# Antibody substitutions against a DUF4351 domain-containing protein

The target is the DUF4351 domain-containing protein of *Lysinibacillus* sp. FSL H8-0500.

Target sequence: MTLAEILRNEGREEGRQEGRQEGEMQALSRMTIIQLTQKFGELPEKLKHRISQANIEALNQIVSNIFTFSDLDEVKGYLFQ

Starting antibody Fv, numbered sequentially along each chain: VH: QVQLVQSGAEVKKPGSSVKVSCKASGGNIRRDPVSWVRQAPGQGLEWMGWIKSINRSTNYAQKFQGRVIITADESSNTAYMELNSLKSEDTAVYYCAKVEDRSGSYGGSTSRNGFGIWGQGTMVTVSS VL: DIVLTQTPLSLPVSLGDQASISCRSSQSLDDEDGTPVLHWYLQKPGQSPKLLIYKVSNRASGVPDRFSGSGSGTDFTLKISRVEAEDLGVYFCSQVDYSFRRTFGAGTKLELK

Computed backbone of the complex, before any changes:
Amino acid sequence: MTLAEILRNEGREEGRQEGRQEGEMQALSRMTIIQLTQKFGELPEKLKHRISQANIEALNQIVSNIFTFSDLDEVKGYLFQ
Amino acid sequence: QVQLVQSGAEVKKPGSSVKVSCKASGGNIRRDPVSWVRQAPGQGLEWMGWIKSINRSTNYAQKFQGRVIITADESSNTAYMELNSLKSEDTAVYYCAKVEDRSGSYGGSTSRNGFGIWGQGTMVTVSS
Amino acid sequence: DIVLTQTPLSLPVSLGDQASISCRSSQSLDDEDGTPVLHWYLQKPGQSPKLLIYKVSNRASGVPDRFSGSGSGTDFTLKISRVEAEDLGVYFCSQVDYSFRRTFGAGTKLELK
């Protein structure tokens, strides 16, 4: 295997890994919005946008605690510091 | 409409502990945090912490971390505040307080509202 | 912690005067929706505090329309258009963060001259 082939293989694998991570984040944020909509009804657009930008830790915390939430202020607590 | 009734006044020695109760009636305390707020004589209001009894989560003000324990008993609809290692500076009226009840459904933004419901206060005097 | 600074600490008035109380925060209280979470309480002697104004400008149930609140960011004001005897007492501002932690101003005592 030549140096050029090694570098091309590293670039392809890096691209696949980044695409997989982005896809997982998009799926988690979409599922989070679905779950919150089921519980609270239609969400404000600003809140949906913020959820779409949230990191995986914040999204996992929201999903893990959703059954104990009383209102959207508690959801905002995981998105804003 | 929820009402909060607190236990009676207490006189304590330095180094001891006090546990004040706050019983709710006309609703339950399961989903809304119950906060504790104290007021030393002639002084302002000082938030101590809250408990959300549905999942027993708590949050304490840094000043009281390690000395305050806030608990709840859902079966008696009662919250408790215990303050340990009492000093004369802990002489104060201790209040429980919460936001008003939710308006019929989940999804209202009421958790960051003001305290519309207060207990009558419990005087705790720490003296030797 | 967010610090709330009230001015004045003592406000002598005559009945019928207009009164104005300031509350300034050490950092912005704006919500993501642009609605600040700043509340006002009145405490009369020997009583528990009572909620007067919530979220800057909303009067609590039973609060007369002579009370009004305004402000945004770090600067908030409570106004009483015509002070009555029942309005005397100590006024506190308070804020609530996203962890539902609360802090209070030191209070403003509204008293007769």
């Amino acid at each position: 295997m030549t140096l050029a082939e090694i570098l091309r293989n590293e670039g392809r694998e890096e691209g696949r890994q980044e695409g997989r991570q982005e896809g997982e984040m998009q799926a988690l944020s979409r599922m989070t919005i679905i779950q919150l909509t089921q519980k609270f009804g239609e969400l404000p657009e600003k809140l949906k946008h913020r959820i779409s930008q949230a990191n995986i830790e914040a999204l996992n915390q929201i999903v893990s605690n959703i059954f104990t939430f009383s209102d959207l202020d508690e959801v905002k607590g995981y998105l804003f510091q | 409409q929820v009402q909060l009734v607190q236990s009676g006044a207490e006189v304590k020695k330095p180094g001891s502990s006090v546990k004040v109760s706050c019983k709710a009636s006309g609703g339950n305390i399961r989903r809304d945090p119950v906060s504790w707020v104290r007021q030393a004589p002639g002084q302002g209001l000082e938030w101590m912490g809250w408990i959300k009894s549905i999942n027993r989560s708590t949050n304490y003000a840094q000043k009281f971390q390690g000395r305050v324990i806030i608990t709840a008993d859902e079966s008696s609809n009662t919250a408790y505040m215990e303050l340990n290692s009492l000093k004369s500076e802990d002489t104060a009226v201790y209040y429980c307080a919460k936001v008003e009840d939710r308006s019929g459904s989940y999804g209202g933004s009421t958790s960051r509202n003001g305290f519309g419901i207060w207990g009558q206060g419990t005087m705790v005097t720490v003296s030797s | 912690d967010i610090v709330l600074t009230q001015t004045p600490l003592s406000l002598p008035v005559s009945l019928g005067d207009q009164a104005s109380i300031s509350c300034r925060s050490s950092q912005s209280l704006d919500d993501e929706d642009g609605t600040p979470v700043l509340h006002w309480y009145l405490q009369k002697p020997g009583q528990s505090p009572k909620l007067l104004i919530y979220k800057v400008s909303n009067r609590a149930s039973g609060v007369p329309d002579r009370f009004s609140g305004s402000g945004s960011g770090t600067d908030f004001t409570l106004k009483i258009s015509r002070v009555e005897a029942e309005d005397l007492g100590v006024y506190f501002c308070s804020q609530v963060d996203y962890s539902f932690r609360r802090t209070f101003g030191a209070g403003t005592k509204l008293e007769l001259k």

The structures and binding effects described here, however plausible, are computed predictions rather than measurements.

## Around target Ser70 and the neighboring acidic residues

Is heavy Arg31Ser + heavy Tyr106Arg likely to reinforce the interaction with the target?

No, predicted binding stays about the same, and the starting design remains the parent sequence, the best so far. Heavy Arg31 makes a backbone hydrogen bond to target Ser70 but puts its positive charge near target Lys39. Serine removes both features and only grazes Ser70. Heavy Tyr106 rests against target Phe40 and Ser70, while arginine keeps the Phe40 contact and hydrogen-bonds to the Lys39 backbone. Gains and losses may cancel.

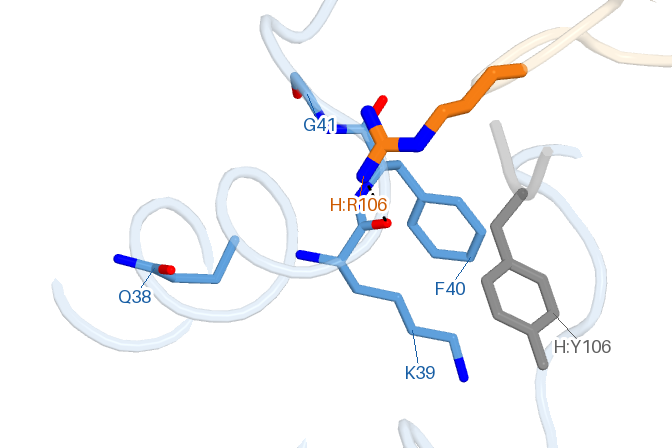
Heavy Tyr106Arg near target Lys39 and Phe40, with the old binder laid onto the new pose, the old side chain gray, the new one orange and target residues blue. In every panel, a dashed line is a polar contact in that particular model; the description keeps to bonds found in a majority of the models.

Which binds more strongly, the parent sequence or heavy Arg102Tyr + heavy Gly108Val?

Neither: they are predicted to be equivalent, so the parent sequence stays. Heavy Arg102 lies against target Ser70 and forms a salt bridge with Asp71, whereas tyrosine finds no lasting contact. Heavy Val108, like the glycine, merely brushes the target. A new salt bridge between light Glu32 and target Arg50 may offset the lost one.

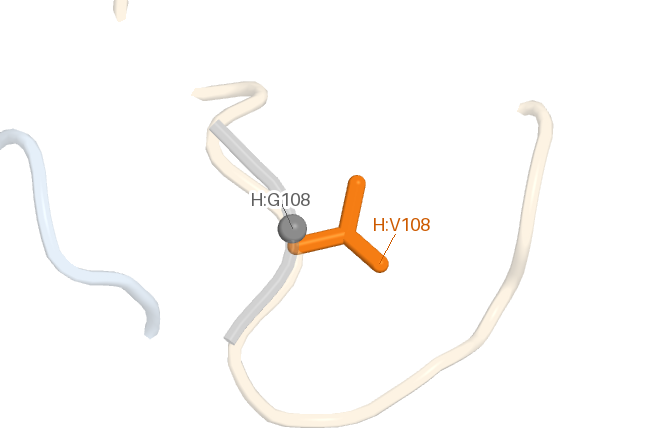
Heavy Gly108Val, with no target residue close enough to be drawn.

Is heavy Ser111Gly + light Tyr98Glu bad news for binding?

Yes, predicted binding worsens, and the mutant is dropped. Heavy Ser111 hydrogen-bonds to target Asp71 through its side chain and to Asp71 and Asp73 through its backbone. Light Tyr98 covers target Lys76, Gly77 and Phe80. The mutant cannot be placed reliably on the target, so its contacts are unknown. Losing the serine hydroxyl could matter, as could trading an aromatic ring for a carboxylate near an acidic surface.

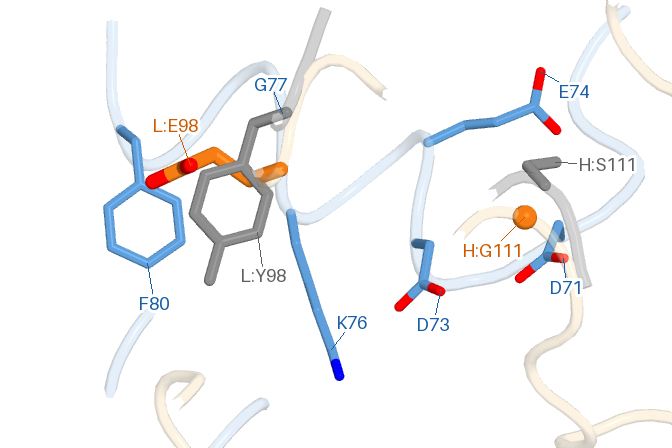
Light Tyr98Glu + heavy Ser111Gly, with target Asp71, Asp73, Lys76, Gly77 and Phe80.

How does heavy Gly108Tyr + light Phe100Leu change affinity?

It is predicted to lower it, and neither substitution is kept. Heavy Gly108 sits at the edge of target Asp71 and Leu72, and light Phe100 lies against target Asp73 and Glu74. This mutant also lacks a trustworthy pose. Tyrosine may fit poorly where glycine sits, or leucine may cover less surface than the phenyl ring.

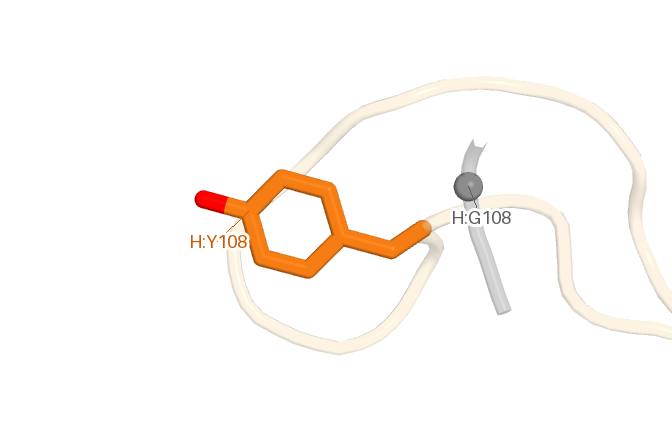
Heavy Gly108Tyr, with the mutant laid onto the earlier design's pose and no target residue near enough to draw.

Does heavy Ser109Arg + heavy Ser111Thr make a better, worse or equivalent binder?

An equivalent one, by prediction, so the parent sequence stands. Heavy Ser109 only skims target Asp71, Leu72 and Asp73, and arginine skims Asp71 without forming a salt bridge. Heavy Thr111 retains a hydroxyl and the hydrogen bonds to Asp71, which may explain the tolerance. Its packing against Asp73 disappears, as do the backbone hydrogen bonds from heavy positions 111 and 112 to that residue.

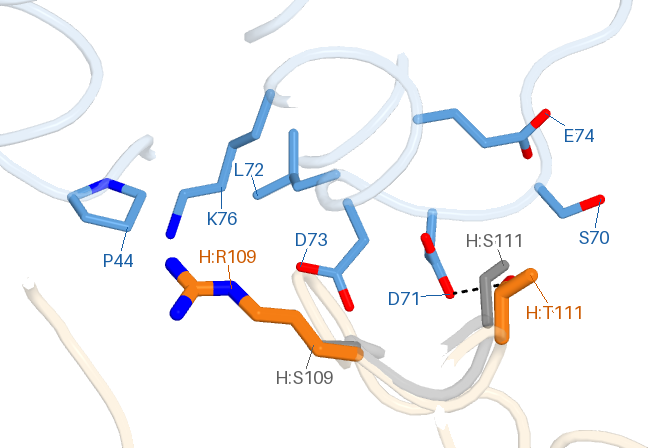
Heavy Ser111Thr + heavy Ser109Arg beside the target stretch from Ser70 to Glu74.

## Target Thr68 and the surface around Phe80

Plainly put, does heavy Arg31Thr + heavy Lys52Asn hurt binding?

Yes, binding is expected to suffer, and the mutant is set aside. In the parent sequence, heavy Arg31 bonds through its backbone to target Ser70, while heavy Lys52 hydrogen-bonds to the target Thr68 backbone and pairs with Glu74. No dependable pose emerges for the mutant. Asparagine lacks lysine's reach and charge, making it a plausible cause, although the threonine could contribute.

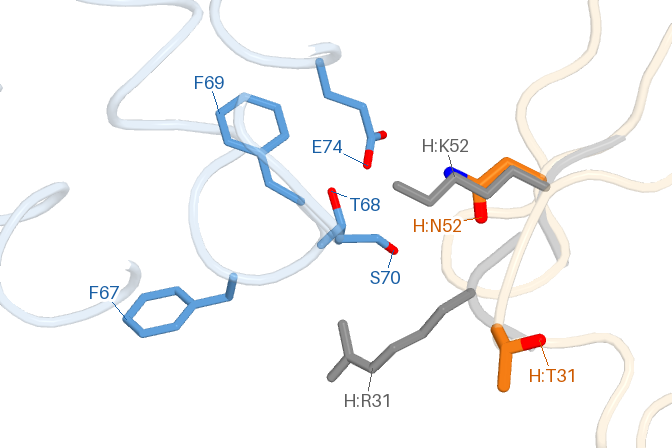
Heavy Lys52Asn + heavy Arg31Thr laid onto the earlier design's pose, near target Thr68, Ser70 and Glu74.

Is heavy Arg31Trp + light Glu32Tyr likely to strengthen the interaction?

Yes, modelled binding strengthens, and this mutant becomes the parent sequence. Heavy Trp31 gives up the backbone hydrogen bond to target Ser70, but removes the like charge near Lys39 and spreads over Thr68, Phe69 and Ser70. Light Glu32 packs only against target Phe80, whereas tyrosine also reaches Lys46, Leu47 and Lys76.

Elsewhere, heavy Tyr106 leaves target Phe40, and light Asp33 loses its salt bridge with target Lys76. Broader aromatic packing plausibly outweighs these losses, though neither ring can be credited alone.

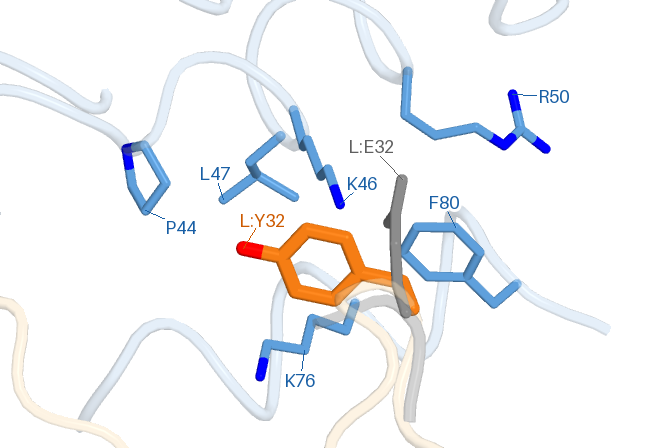
Light Glu32Tyr among target Lys46, Leu47, Lys76 and Phe80.

Rank heavy Lys52Arg + heavy Gly108Lys against the parent sequence: which binds more strongly?

The parent sequence is predicted to, and it is retained. Heavy Arg52 reproduces lysine's bonds to target Thr68 and Glu74. Heavy Gly108 now shares a backbone-to-backbone hydrogen bond with target Leu72, which lysine loses, leaving only a glancing contact. Light Tyr32 also slips off target Lys76. These losses may outweigh the restored salt bridge from light Asp33 to Lys76 and the packing of heavy Tyr106 against target Lys39 and Phe40.

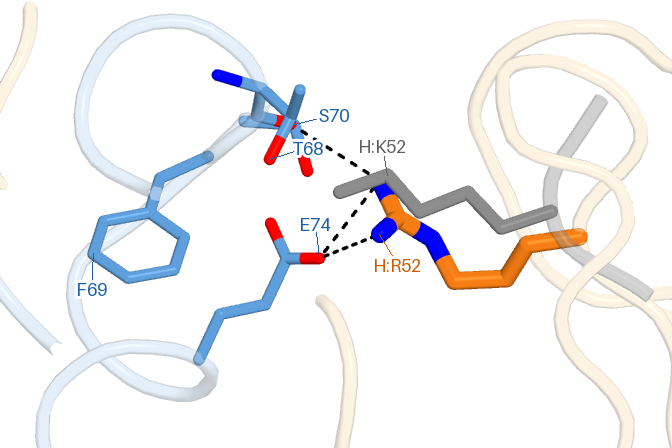
Heavy Lys52Arg with target Thr68, Phe69, Ser70 and Glu74.

## The heavy CDR3 loop along target Asp71 to Asp73

Would heavy Thr110Lys be bad news for binding?

No, the prediction is good news, and the substitution joins the parent sequence. Both residues make a backbone hydrogen bond to target Asp71. Threonine's side-chain bond to Asp71 is lost, while heavy Ser109 gains a hydrogen bond to target Asp73. This improvement belongs to a single substitution, yet lysine forms no salt bridge here. General attraction to the acidic stretch, or a small shift of the loop, may be responsible.

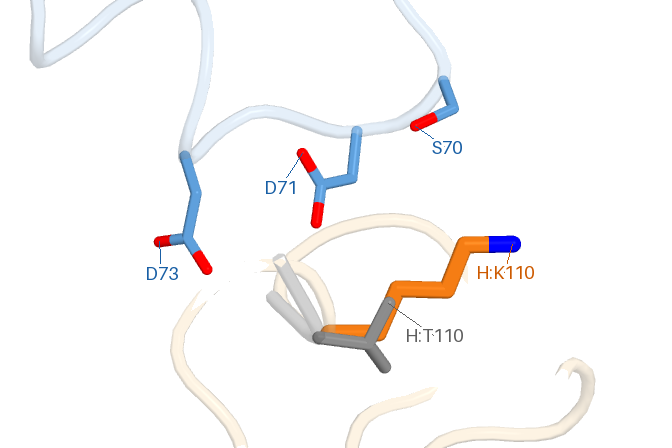
Heavy Thr110Lys beside target Ser70, Asp71 and Asp73.

What does heavy Gly108Tyr + heavy Lys110Thr do to affinity?

Computed affinity falls, so the parent sequence is unchanged. Heavy Tyr108 loses glycine's backbone bond with target Leu72 and scarcely reaches Asp71. Heavy Thr110 recovers its side-chain bond to Asp71, heavy Trp31 gains a backbone bond to target Ser70, and heavy Lys52 packs against target Glu74, evidently without compensating. Undoing the favorable lysine probably contributes, so tyrosine's share is uncertain.

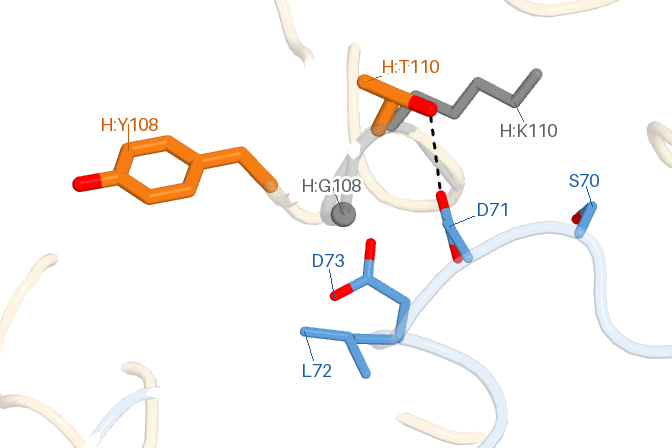
Heavy Lys110Thr + heavy Gly108Tyr with target Ser70, Asp71, Leu72 and Asp73.

Evaluate heavy Gly108Leu + heavy Ser109Thr: better binder, worse binder or equivalent?

It is predicted to be better and becomes the parent sequence. Heavy Leu108 keeps the backbone bond with target Leu72 and adds hydrophobic packing against Phe40 and Leu72. Valine, tyrosine and lysine show no such packing, suggesting that leucine's shape suits this patch. Heavy Thr109 loses serine's hydrogen bond to target Asp73 and makes only faint contact, while light Ser99 gains a bond to target Gln81. Leucine offers the clearer explanation, but no mutant isolates it.

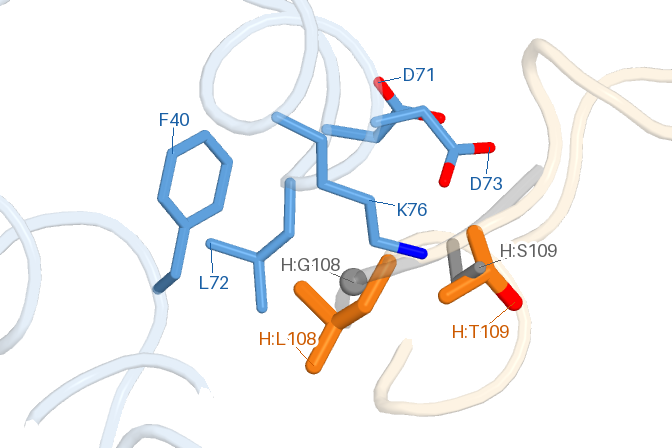
Heavy Gly108Leu + heavy Ser109Thr with target Phe40, Asp71, Leu72, Asp73 and Lys76.

## The flanks of the acidic stretch

Simply put, is heavy Trp31Arg + heavy Lys110Ser bad for binding?

Yes, predicted binding suffers, and the mutant is discarded. Heavy Arg31 recovers its backbone bond to target Ser70, but forfeits tryptophan's packing over Thr68, Phe69 and Ser70 and again approaches the like-charged Lys39. Heavy Ser110 preserves the backbone bond to target Asp71 without lysine's charge. Either substitution could account for the decline.

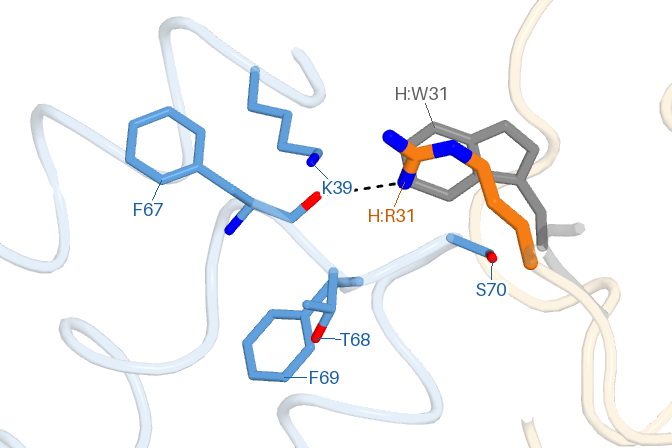
Heavy Trp31Arg near target Lys39, Thr68, Phe69 and Ser70.

Is the interaction likely to be reinforced by light Tyr98Val + light Ser99His?

No, it is predicted to be undermined, and the parent sequence stays. Light Tyr98 now lies across target Lys76, Phe80 and Gln81, whereas the smaller valine touches Lys76, Gly77 and Phe80. Light His99 rests against Gly77 in place of serine's hydrogen bond to Gln81. Losing the ring and the Gln81 contacts may cost more than light Asp31 gains by packing against target Lys76.

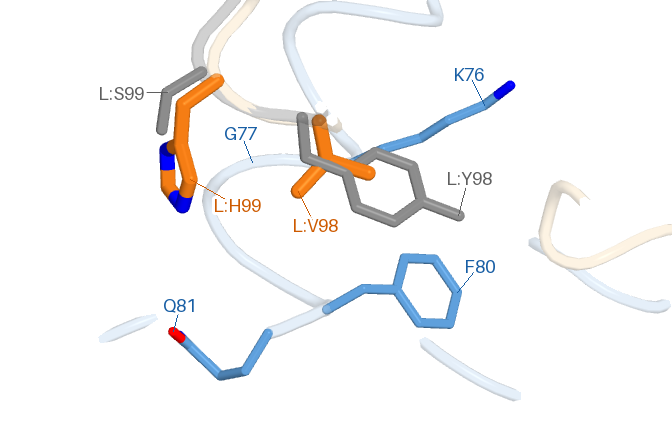
Light Tyr98Val + light Ser99His with target Lys76, Gly77, Phe80 and Gln81.

Which holds the target more tightly, heavy Asp101Arg or the parent sequence?

Their predicted binding looks equivalent, and the substitution is not adopted. Heavy Asp101 has no persistent target contact, and arginine only brushes target Ser70. Heavy Lys110 gains a salt bridge with target Asp71 while light Ser99 loses its bond to target Gln81, possibly an even exchange.

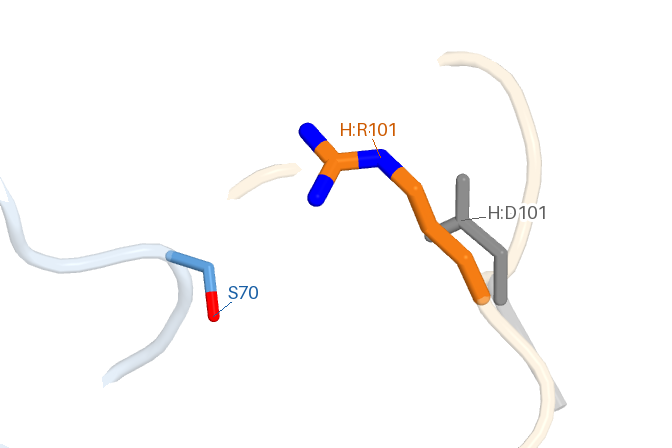
Heavy Asp101Arg near target Ser70.

Should heavy Arg102Gly be taken as bad news for binding?

No, the prediction is neither good nor bad, and the parent sequence is kept. Heavy Arg102 no longer has the steady contacts it makes in the starting design, and glycine makes none, so there seems little to lose. The bond from light Ser99 to target Gln81 disappears again, suggesting that it is dispensable.

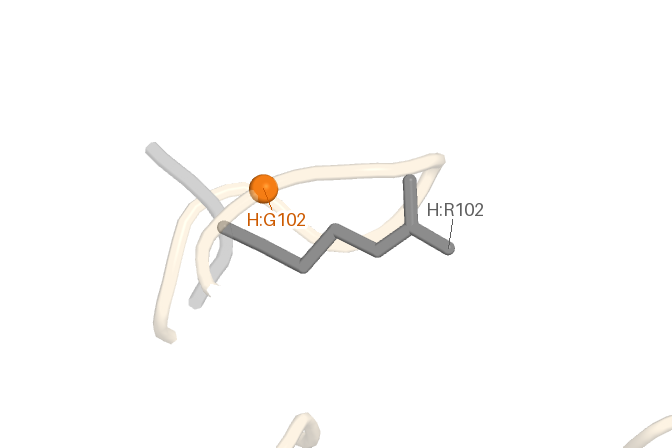
Heavy Arg102Gly, with no target residue within drawing distance.

## The whole interface

The best design carries heavy Arg31Trp + heavy Gly108Leu + heavy Ser109Thr + heavy Thr110Lys + light Glu32Tyr. It is predicted to bind far better than the starting design, with moderate confidence in the modelled interface.

Final sequence: VH: QVQLVQSGAEVKKPGSSVKVSCKASGGNIRWDPVSWVRQAPGQGLEWMGWIKSINRSTNYAQKFQGRVIITADESSNTAYMELNSLKSEDTAVYYCAKVEDRSGSYGLTKSRNGFGIWGQGTMVTVSS VL: DIVLTQTPLSLPVSLGDQASISCRSSQSLDDYDGTPVLHWYLQKPGQSPKLLIYKVSNRASGVPDRFSGSGSGTDFTLKISRVEAEDLGVYFCSQVDYSFRRTFGAGTKLELK

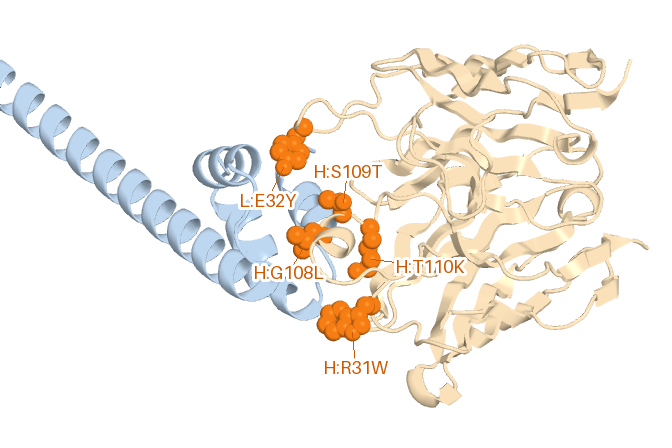
The whole final complex, with the target pale blue, the binder pale orange and side chains that differ from the start as orange spheres.

At the center, the predictions favor a heavy CDR3 backbone that hydrogen-bonds along target Asp71, Leu72 and Asp73. Within that loop, they prefer leucine at 108 against target Phe40 and Leu72, lysine at 110, and apparently a small hydroxyl side chain at 111. Only the lysine's benefit is shown in isolation.

On the flanks, they favor aromatic rings: heavy Trp31 over target Thr68 to Ser70, light Tyr32 and Tyr98 around target Lys76 and Phe80, and light Phe100 against target Asp73 and Glu74. Heavy Lys52 supplies a long, positive partner for Glu74, while heavy 101 and 102 appear tolerant of change.

With the caution that paired substitutions share responsibility, the predictions argue against arginine at heavy 31 beside target Lys39, tyrosine or lysine at heavy 108, glycine at heavy 111, replacing the lysines at heavy 52 and 110, and removing the rings at light 98 and 100.